The target is the copper chaperone CopZ from Planococcaceae.

Target sequence: MIQPIKLHVEGMTCGHCVKAVHDRVKAFDAVDEVDVHLETGEVDIEFDPEAVEIREIIAAIEDEGYKVKTF

Starting antibody Fv, numbered sequentially along each chain: VH: QVQLVQSGAEVKKPGASVKVSCKASGYTFISNFMHWVRQAPGQGLEWIGKIEVGEGETHFNQKFEDRATLTVDRSTSTVYMELSSLRSEDTAVYYCAKQKIFGPGYWGQGTTVTVSS VL: DIQMTQSPSSLSASVGDRVTITCRTSGNINPLFAWYQQKPGKAPKLLIYNTDNLADAVPSRFSGSGSGTDYTLTISSLQPEDFATYYCQHKYRRSYTFGGGTKVEIK

Predicted structure:
């Protein structure tokens, strides 16, 4: 079933950073929507956890050069 | 502080089009979504659609897909909703709303559109 | 298209009463579910998102619950400023549906 999750992503400092994270996360077929909040570093993701594990999405964000907080 | 300021009231005849503006301030405009919702007199809320401001991707309520158009002018931080082939049942208050947690979150003041002969 | 049945359509209550409003969806899809408050002449205000999370600055007397097709907004002790119309809203994928509304009036 589709469910929401909130990640906290460090290192996003401009609109290009926001777009990079948005596009990378949206590229997963299992991701329905993404909402990136530059001012807080929060990334809201609506996805199907039976089709993708959240750790795969986190890894994709970190491959773009950003850090996802684990706490 | 999020502010959404909408254009003024409109009176239209059946068959015409209306274009409502929603100017945003107080937040990072790019990579956000803007929703449009309407409310006919004495009635409930009806979702029209939303636009991703950064890339311009649009999603619509099927009811409005062939008559509604959402556009953005990033230089003025303004989103537009155009509704064509107006009918009397399109008389309503039209709201823009900035997305919060995938839904309408922070709302504009509303724009009254009246369609009458 | 997913339909939303909100009940009751109106109710009368006194300050201090516990108020419960319900919404039922036409499909069992476990949607993202939200509640809005609207006062006459004003835009709606988000109260609750994702079933049971309070929006910023919303008093703790408001709570939400539900799953599947049945969702509930509860006001544990009604206050004078809570007399308003309440709407549920369901999101599934890219489809948004509002309930018909519940007008909460002074008894």
């Amino acid at each position: 079933m589709i469910q929401p999750i909130k990640l906290h992503v460090e290192g996003m400092t401009c609109g290009h950073c926001v777009k990079a994270v948005h596009d990378r996360v949206k590229a997963f077929d299992a991701v329905d929507e993404v909402d990136v909040h530059l001012e807080t570093g929060e990334v809201d993701i609506e996805f199907d956890p039976e089709a993708v594990e959240i750790r795969e999405i986190i890894a994709a964000i970190e491959d773009e050069g950003y850090k996802v907080k684990t706490f | 502080q999020v502010q959404l300021v909408q254009s003024g009231a409109e009176v239209k005849k059946p068959g015409a089009s209306v274009k409502v503006s929603c100017k945003a301030s107080g937040y990072t405009f790019i990579s956000n979504f803007m929703h449009w919702v309407r409310q006919a007199p004495g009635q409930g809320l009806e979702w029209i659609g939303k636009i991703e401001v950064g890339e311009g991707e649009t999603h619509f309520n099927q009811k409005f897909e062939d008559r509604a158009t959402l556009t953005v002018d990033r230089s003025t931080s303004t989103v537009y909703m155009e509704l064509s082939s107006l009918r009397s049942e399109d008389t309503a208050v039209y709201y823009c709303a900035k997305q919060k947690i995938f839904g309408p979150g922070y709302w504009g003041q509303g724009t009254t559109v009246t369609v009458s002969s | 298209d997913i339909q939303m049945t909100q009940s009751p359509s109106s109710l009368s209550a006194s300050v201090g009463d516990r108020v419960t409003i319900t919404c039922r969806t036409s499909g069992n899809i476990n949607p993202l579910f939200a509640w809005y408050q609207q006062k006459p002449g004003k835009a709606p205000k988000l109260l609750i998102y994702n079933t049971d999370n309070l929006a910023d600055a919303v008093p703790s007397r408001f709570s939400g619950s539900g799953s599947g097709t049945d969702y509930t907004l509860t006001i544990s002790s009604l206050q004078p400023e809570d007399f308003a119309t309440y709407y549920c809203q369901h999101k599934y994928r890219r489809s948004y549906t509002f309930g018909g509304g519940t007008k909460v009036e002074i008894k």

The structures and binding effects described here, however plausible, were computed and not measured.

## Step 1: VH 55 and 105

VH Glu55→Asp/Gly105→Ala altered CDR-H2 and CDR-H3 of a starting design that could not be placed reliably on CopZ. Taken together, the changes appeared to favor predicted binding, and both were kept. Neither new residue held a lasting contact with the target, so contacts did not explain the gain.

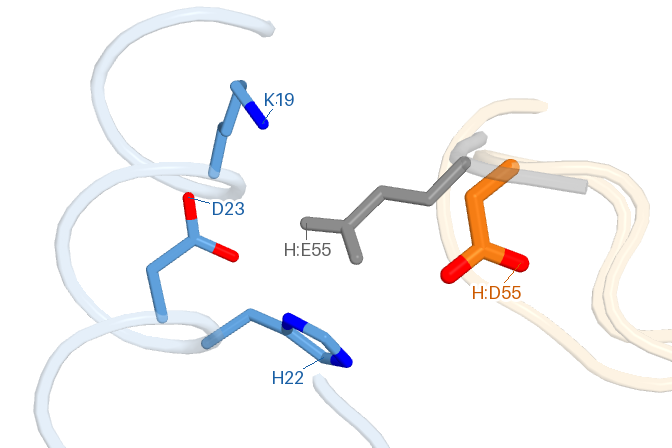
VH Glu55→Asp is shown with the old side chain gray, the new one orange, and target Lys19, His22 and Asp23 blue. These views use one predicted model apiece and draw its polar contacts as dashes; a bond that most other predictions lack is treated as absent in the text.

## Step 2: VH 31, 33 and 102

In VH Ser31→Asn/Phe33→Trp/Phe102→Leu, the CDR-H1 serine had grazed target Val18, Asp35 and Val36, and Phe33 had rested on target Asp35. Phe102, in CDR-H3, had covered target Pro4, Glu33 and Asp44 through Glu46. The model said the interface was greatly weakened. No reliable binding mode remained, leaving the cause unresolved.

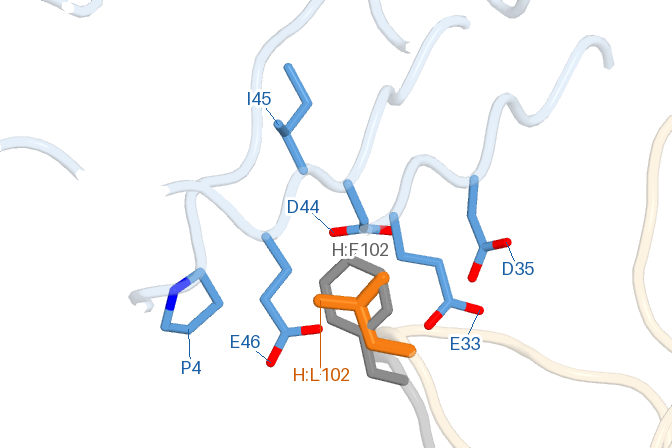
VH Phe102→Leu is shown with target Pro4, Glu33, Asp44 and Glu46.

## Step 3: VH 33, 100 and 101

VH Phe33→Leu/Lys100→Met/Ile101→Asn replaced the ring on target Asp35, a CDR-H3 lysine without a steady partner, and an isoleucine brushing target Lys6 and Asp44. The predicted outcome was a large gain, and all three were carried forward.

VH Leu33 lay across target Glu33 and Asp35, and VH Met100 against target His37. VH Asn101 hydrogen-bonded to target Lys6 and, through backbone, Asp44. Flexible side chains and a neutral amide probably suited these charged strands, though the credit could not be divided.

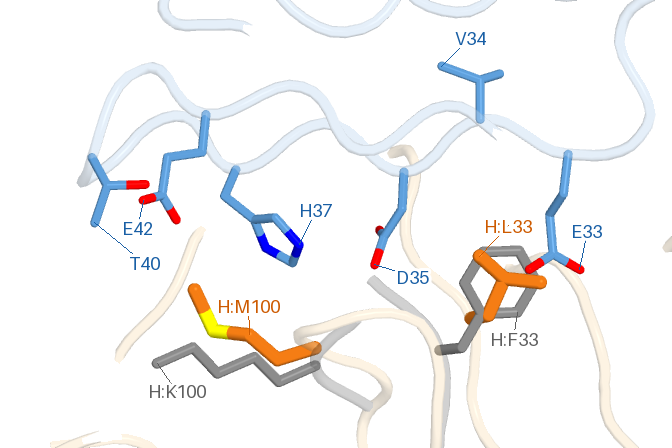
VH Phe33→Leu/Lys100→Met is shown with target Glu33, Asp35 and His37.

## Step 4: VH 33, 53 and 104

Of the residues changed in VH Leu33→Pro/Val53→Thr/Pro104→Leu, only Leu33 had steadily touched CopZ, at Glu33 and Asp35. The modelled interface came out much less stable. Proline scarcely reached those residues, and VH Asn32 lost its hydrogen bond to the target's Val36 backbone, suggesting that the rigid ring had disturbed CDR-H1.

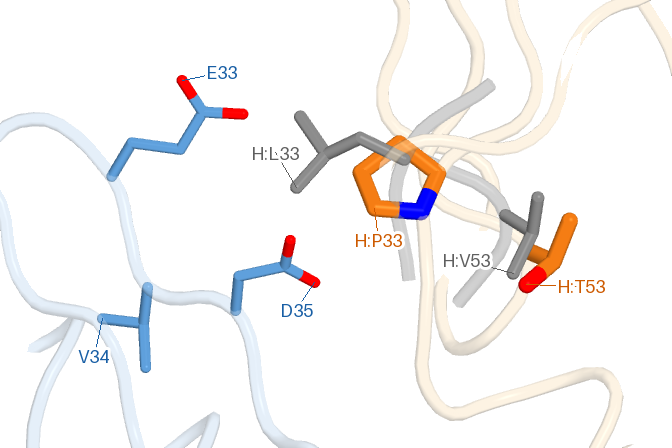
VH Leu33→Pro/Val53→Thr is shown with target Glu33, Val34 and Asp35.

## Step 5: VH 31 and 101, VL 32 and 96

VH Ser31→Gly/Asn101→Asp came with VL Leu32→Met/Tyr96→Trp. The serine had touched target His22 and the asparagine had bonded to target Lys6 and Asp44. The CDR-L1 leucine had met target Pro4 and Glu46, and the CDR-L3 tyrosine had skimmed target Glu33. Predicted affinity fell far below that of the best design so far. The complex became too uncertain to assign blame.

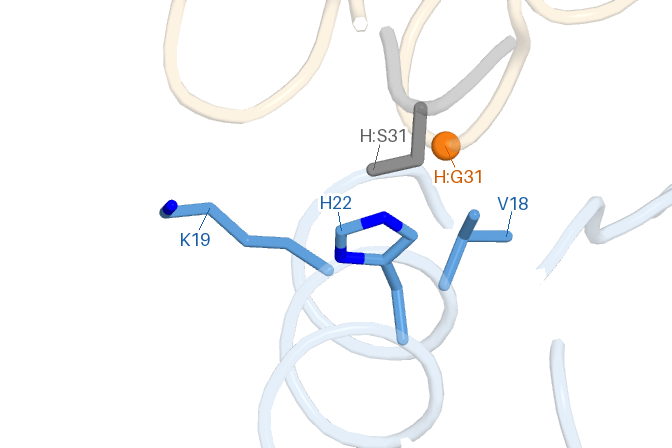
VH Ser31→Gly is shown with target Val18, Lys19 and His22.

## Step 6: VH 30, 33 and 101, VL 32

VH Ile30→Thr/Leu33→Phe/Asn101→Asp and VL Leu32→Met were combined. VH Ile30 had leaned on target Gly15 and Val18, while the others had met the target's strands as described above. As a set, they appeared to disfavor predicted binding.

VH Phe33 retained its partners, but VH Thr30 made only glancing contact and VL Met32 lost target Glu46. VH Asp101 formed a salt bridge with target Lys6 but sat close to target Asp44, where repulsion may have offset the benefit.

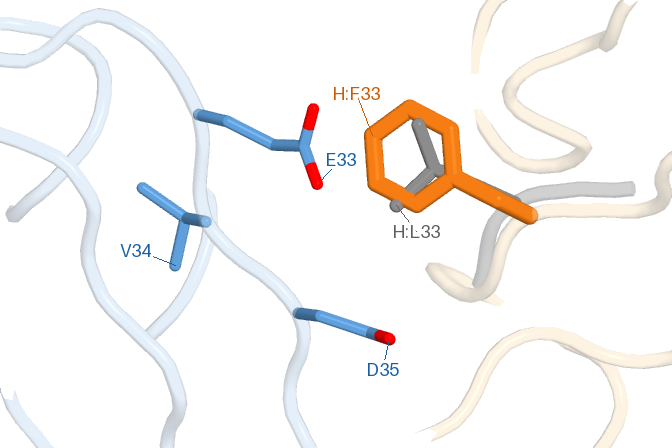
VH Leu33→Phe is shown with target Glu33, Val34 and Asp35.

## Step 7: VH 30 and 102, VL 94 and 96

VH Ile30→Leu/Phe102→Leu accompanied VL Arg94→Tyr/Tyr96→His. The isoleucine had touched target Gly15 and Val18, and the phenylalanine target Pro4, Ile5, Asp44 and Glu46. In CDR-L3, the arginine had paired with target Asp32 and the tyrosine had grazed target Glu33. The model indicated a far weaker interface.

VH Leu30 kept its contacts, but VH Leu102 reached only target Pro4 and Asp44, and VL His96 held nothing. VL Tyr94 rested on target Asp32 without the salt bridge. Reduced coverage and lost charge pairing were both plausible causes.

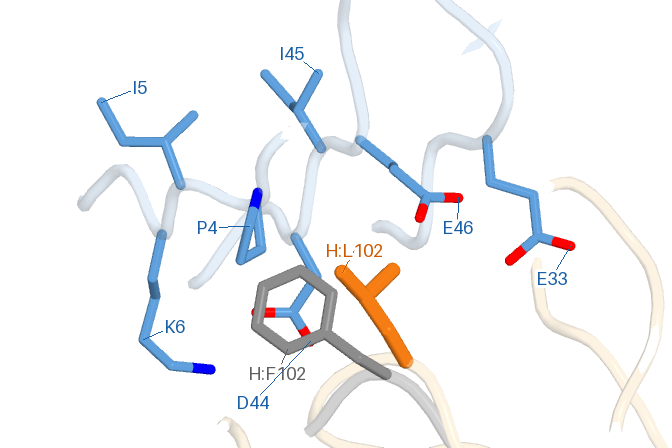
VH Phe102→Leu is shown with target Pro4, Ile5, Asp44 and Glu46.

## Step 8: VH 27 and 102, VL 49

VH Tyr27→Gln/Phe102→Ile and VL Tyr49→Arg removed a CDR-H1 ring brushing target Glu39, the ring over target Pro4, and a framework ring brushing target Lys6. The predicted result was a heavy loss. No dependable complex emerged, so repulsion between the new arginine and target Lys6 was only a guess.

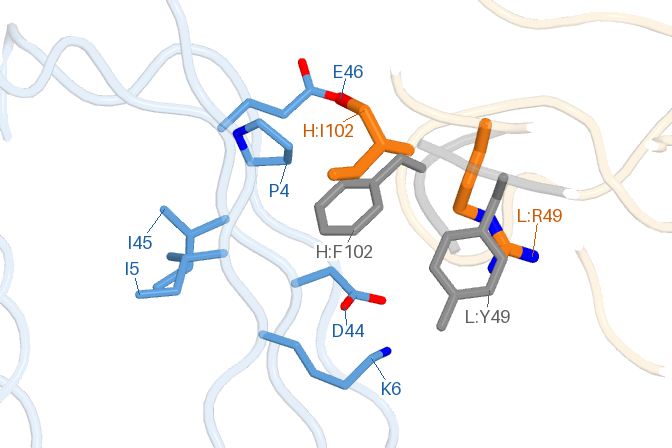
VH Phe102→Ile and VL Tyr49→Arg are shown with target Pro4, Lys6, Asp44 and Glu46.

## Step 9: VH 31 and 104

VH Ser31→Gly/Pro104→Leu changed the serine on target His22 and a CDR-H3 proline with no lasting contact. The interface was predicted to be less stable. VH Gly31 made a backbone hydrogen bond with target Val36, but VH Phe102 slipped from target Ile5 to Ile45. Losing the proline may have loosened CDR-H3.

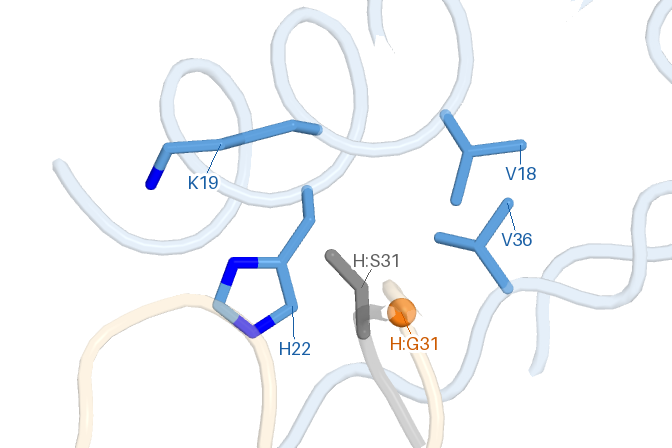
VH Ser31→Gly is shown with target Val18, His22 and Val36.

## Step 10: VH 31 and 103

VH Ser31→Gly/Gly103→Ala again removed the serine on target His22, now alongside a CDR-H3 glycine that had no steady partner. Computed affinity stood far below that of the best design so far. The bond to target Val36 reappeared, but VH Lys98 and Asn101 lost theirs to target His37 and Asp44. The added methyl perhaps distorted a loop that needed glycine.

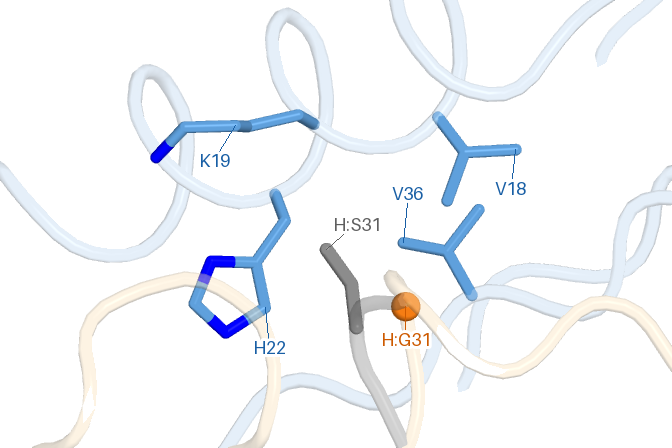
VH Ser31→Gly is shown with target Val18, Lys19, His22 and Val36.

## Step 11: VH 27 and 102

VH Tyr27→Ser/Phe102→Gly stripped away the ring near target Glu39 and the one spanning target Pro4, Ile5, Asp44 and Glu46. Together, the changes appeared to disfavor binding in the model. VH Ser27 still grazed target Glu39, while VH Gly102 only skimmed target Glu46. Lost surface contact probably mattered, although the drop was smaller than in the sets carrying leucine or isoleucine there.

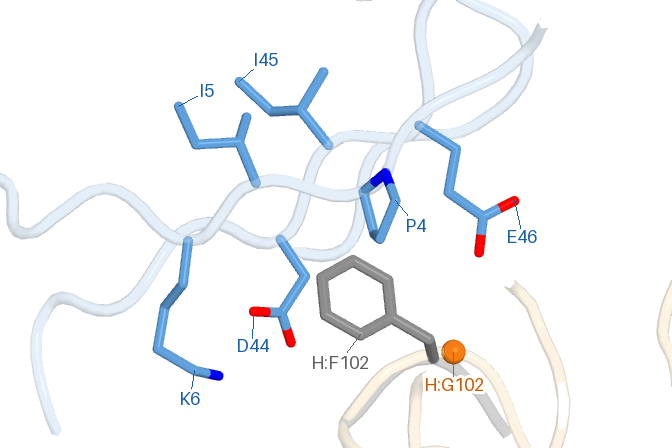
VH Phe102→Gly is shown with target Pro4, Ile5, Asp44 and Glu46.

## Step 12: VH 50 and 99

VH Lys50→His/Gln99→His changed two partners of target Glu33, a salt bridge from CDR-H2 and a hydrogen bond from CDR-H3. The model said the interface weakened sharply. VH His50 offered target Glu33 only a hydrogen bond, and VH His99 lay on target Asp35 while VH Leu33 lost contact with it. The rings may have crowded this strand.

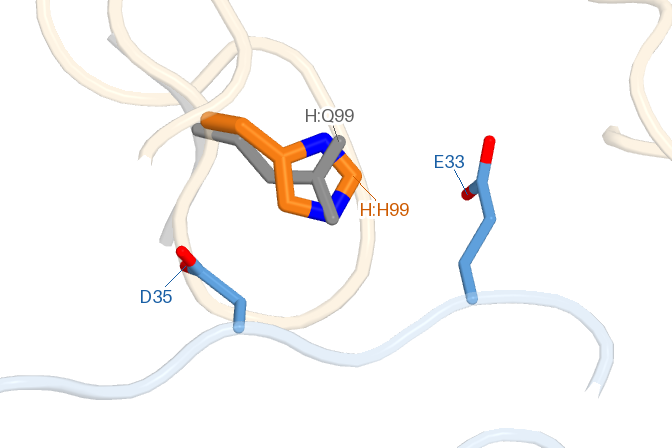
VH Gln99→His is shown with target Glu33 and Asp35.

## Step 13: VH 31 and 33

VH Ser31→Gly/Leu33→Tyr replaced the serine on target His22 and the leucine across target Glu33 and Asp35. Against the best design so far, the prediction was a large loss. VH Gly31 again bonded to target Val36, but VH Tyr33 kept only target Glu33, and VH Ile30 left target Gly15 and Val18. Aromatic bulk probably fitted this spot poorly.

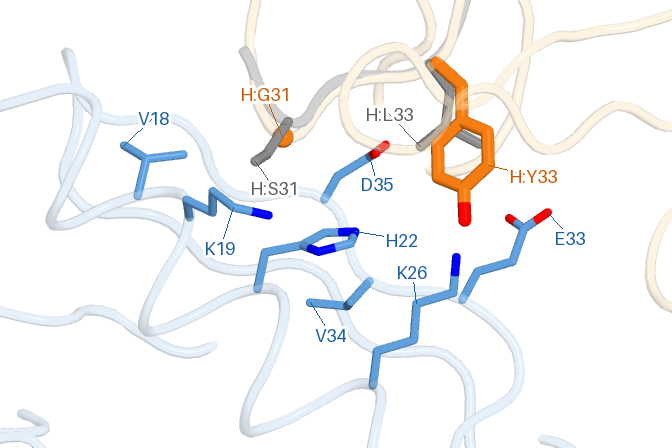
VH Ser31→Gly/Leu33→Tyr is shown with target Val18, His22, Glu33 and Asp35.

## Step 14: VH 52 and VL 49

VH Glu52→Arg and VL Tyr49→Leu changed a CDR-H2 acid paired with target Lys26 and the tyrosine brushing target Lys6. The predicted interface was far less stable. The antibody could no longer be positioned reliably, plausibly because a positive charge now faced target Lys26.

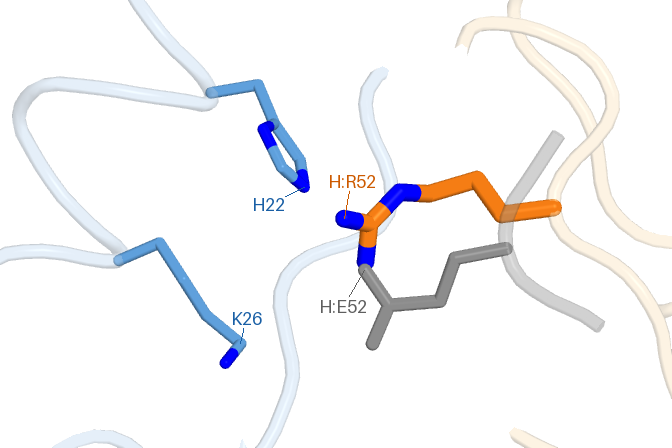
VH Glu52→Arg is shown with target His22 and Lys26.

## Step 15: VH 31, 52 and 53, VL 29

VH Ser31→Gly/Glu52→Asp/Val53→Thr came with VL Ile29→Val in CDR-L1. The serine had touched target His22 and the glutamate target Lys26, while the other two had no steady partners. Predicted affinity rose above that of the best design so far, and all four were kept.

VH Asp52 preserved the salt bridge while also lying against and hydrogen-bonding to target His22. VH Gly31 bonded to target Val36, VH Ile30 and the Gly54 backbone engaged target Lys19, and VH Asp55 met target His22. The shorter acid may have drawn CDR-H2 toward the helix. The glycine had appeared only in losing sets before, so its own contribution stayed uncertain.

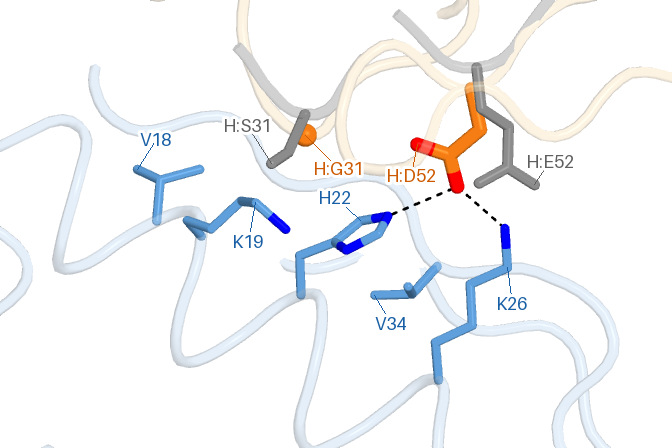
VH Ser31→Gly/Glu52→Asp is shown with target Lys19, His22 and Lys26.

## Step 16: VH 31 and 50, VL 32 and 96

VH Gly31→Ala/Lys50→Leu joined VL Leu32→Ile/Tyr96→Ile. The glycine had bonded to target Val36, the leucine had touched target Pro4, and the lysine and tyrosine had respectively bridged and grazed target Glu33. Collectively, the changes appeared binding-neutral in the model and were not kept.

VH Ala31 retained the backbone bond and nestled against target Val18, His22 and Val36, while VL Ile32 added target Glu46. These contacts may have balanced the lost salt bridge.

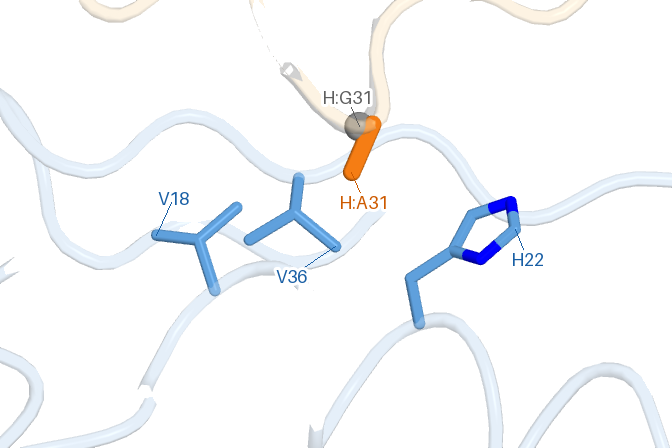
VH Gly31→Ala is shown with target Val18, His22 and Val36.

## Step 17: VH 102 and VL 95

VH Phe102→Trp and VL Ser95→Leu changed the ring over target Pro4, Ile5, Asp44 and Glu46 and a CDR-L3 serine without steady contact. The model left the interface about as strong, and neither was kept. Tryptophan added target Lys6 and a hydrogen bond to the target's Ile45 backbone, but VL Pro31 and Asn50 lost target Pro4, perhaps cancelling the benefit.

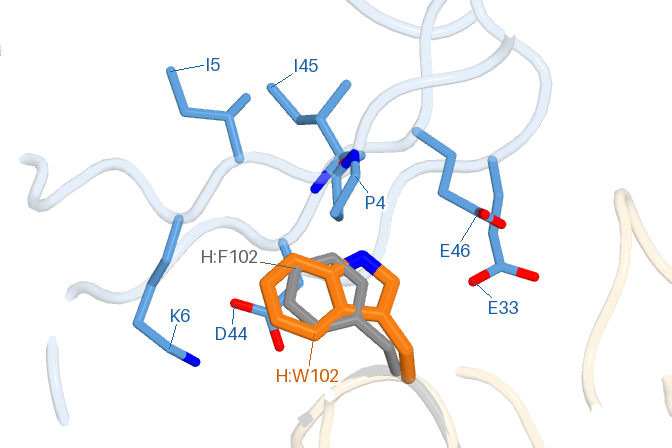
VH Phe102→Trp is shown with target Pro4, Lys6, Ile45 and Glu46.

## What CopZ wants from a binder

The best design came from step 15 and combined the changes of steps 1, 3 and 15. It had a confidently modelled interface and far better predicted binding than the start.

Final sequence: VH: QVQLVQSGAEVKKPGASVKVSCKASGYTFIGNLMHWVRQAPGQGLEWIGKIDTGDGETHFNQKFEDRATLTVDRSTSTVYMELSSLRSEDTAVYYCAKQMNFGPAYWGQGTTVTVSS VL: DIQMTQSPSSLSASVGDRVTITCRTSGNVNPLFAWYQQKPGKAPKLLIYNTDNLADAVPSRFSGSGSGTDYTLTISSLQPEDFATYYCQHKYRRSYTFGGGTKVEIK

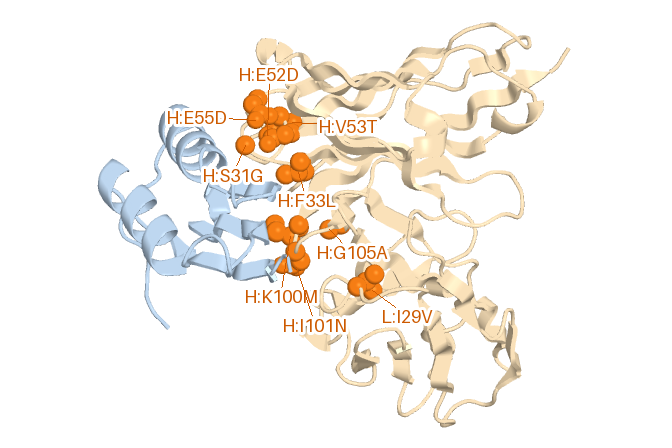
The final complex shows CopZ pale blue, the antibody pale orange, and side chains differing from the start as orange spheres.

On the target's strands, the predictions favored an aromatic at VH 102 over Pro4, Ile5, Asp44 and Glu46, leucine at VH 33 across Glu33 and Asp35, methionine at VH 100 against His37, and a neutral amide at VH 101 for Lys6. The acidic patch took positive partners: VL Arg94 for target Asp32, VL Lys91 for target Glu33 and Glu46, and the apparently replaceable VH Lys50 for target Glu33.

On the helical side, they favored acids at VH 52, 55 and 57 facing target Lys26, with Asp52 also meeting target His22. A small residue at VH 31 suited the backbone pairing with target Val36, and VH Thr28 held target Leu38 and Glu39.

They weighed against a positive charge at VH 52, an acid at VH 101, rings at VH 33 or 99, nonaromatic residues at VH 102, and replacing VH Gly103 or Pro104. Since every change came in a combination, these preferences remained inferences.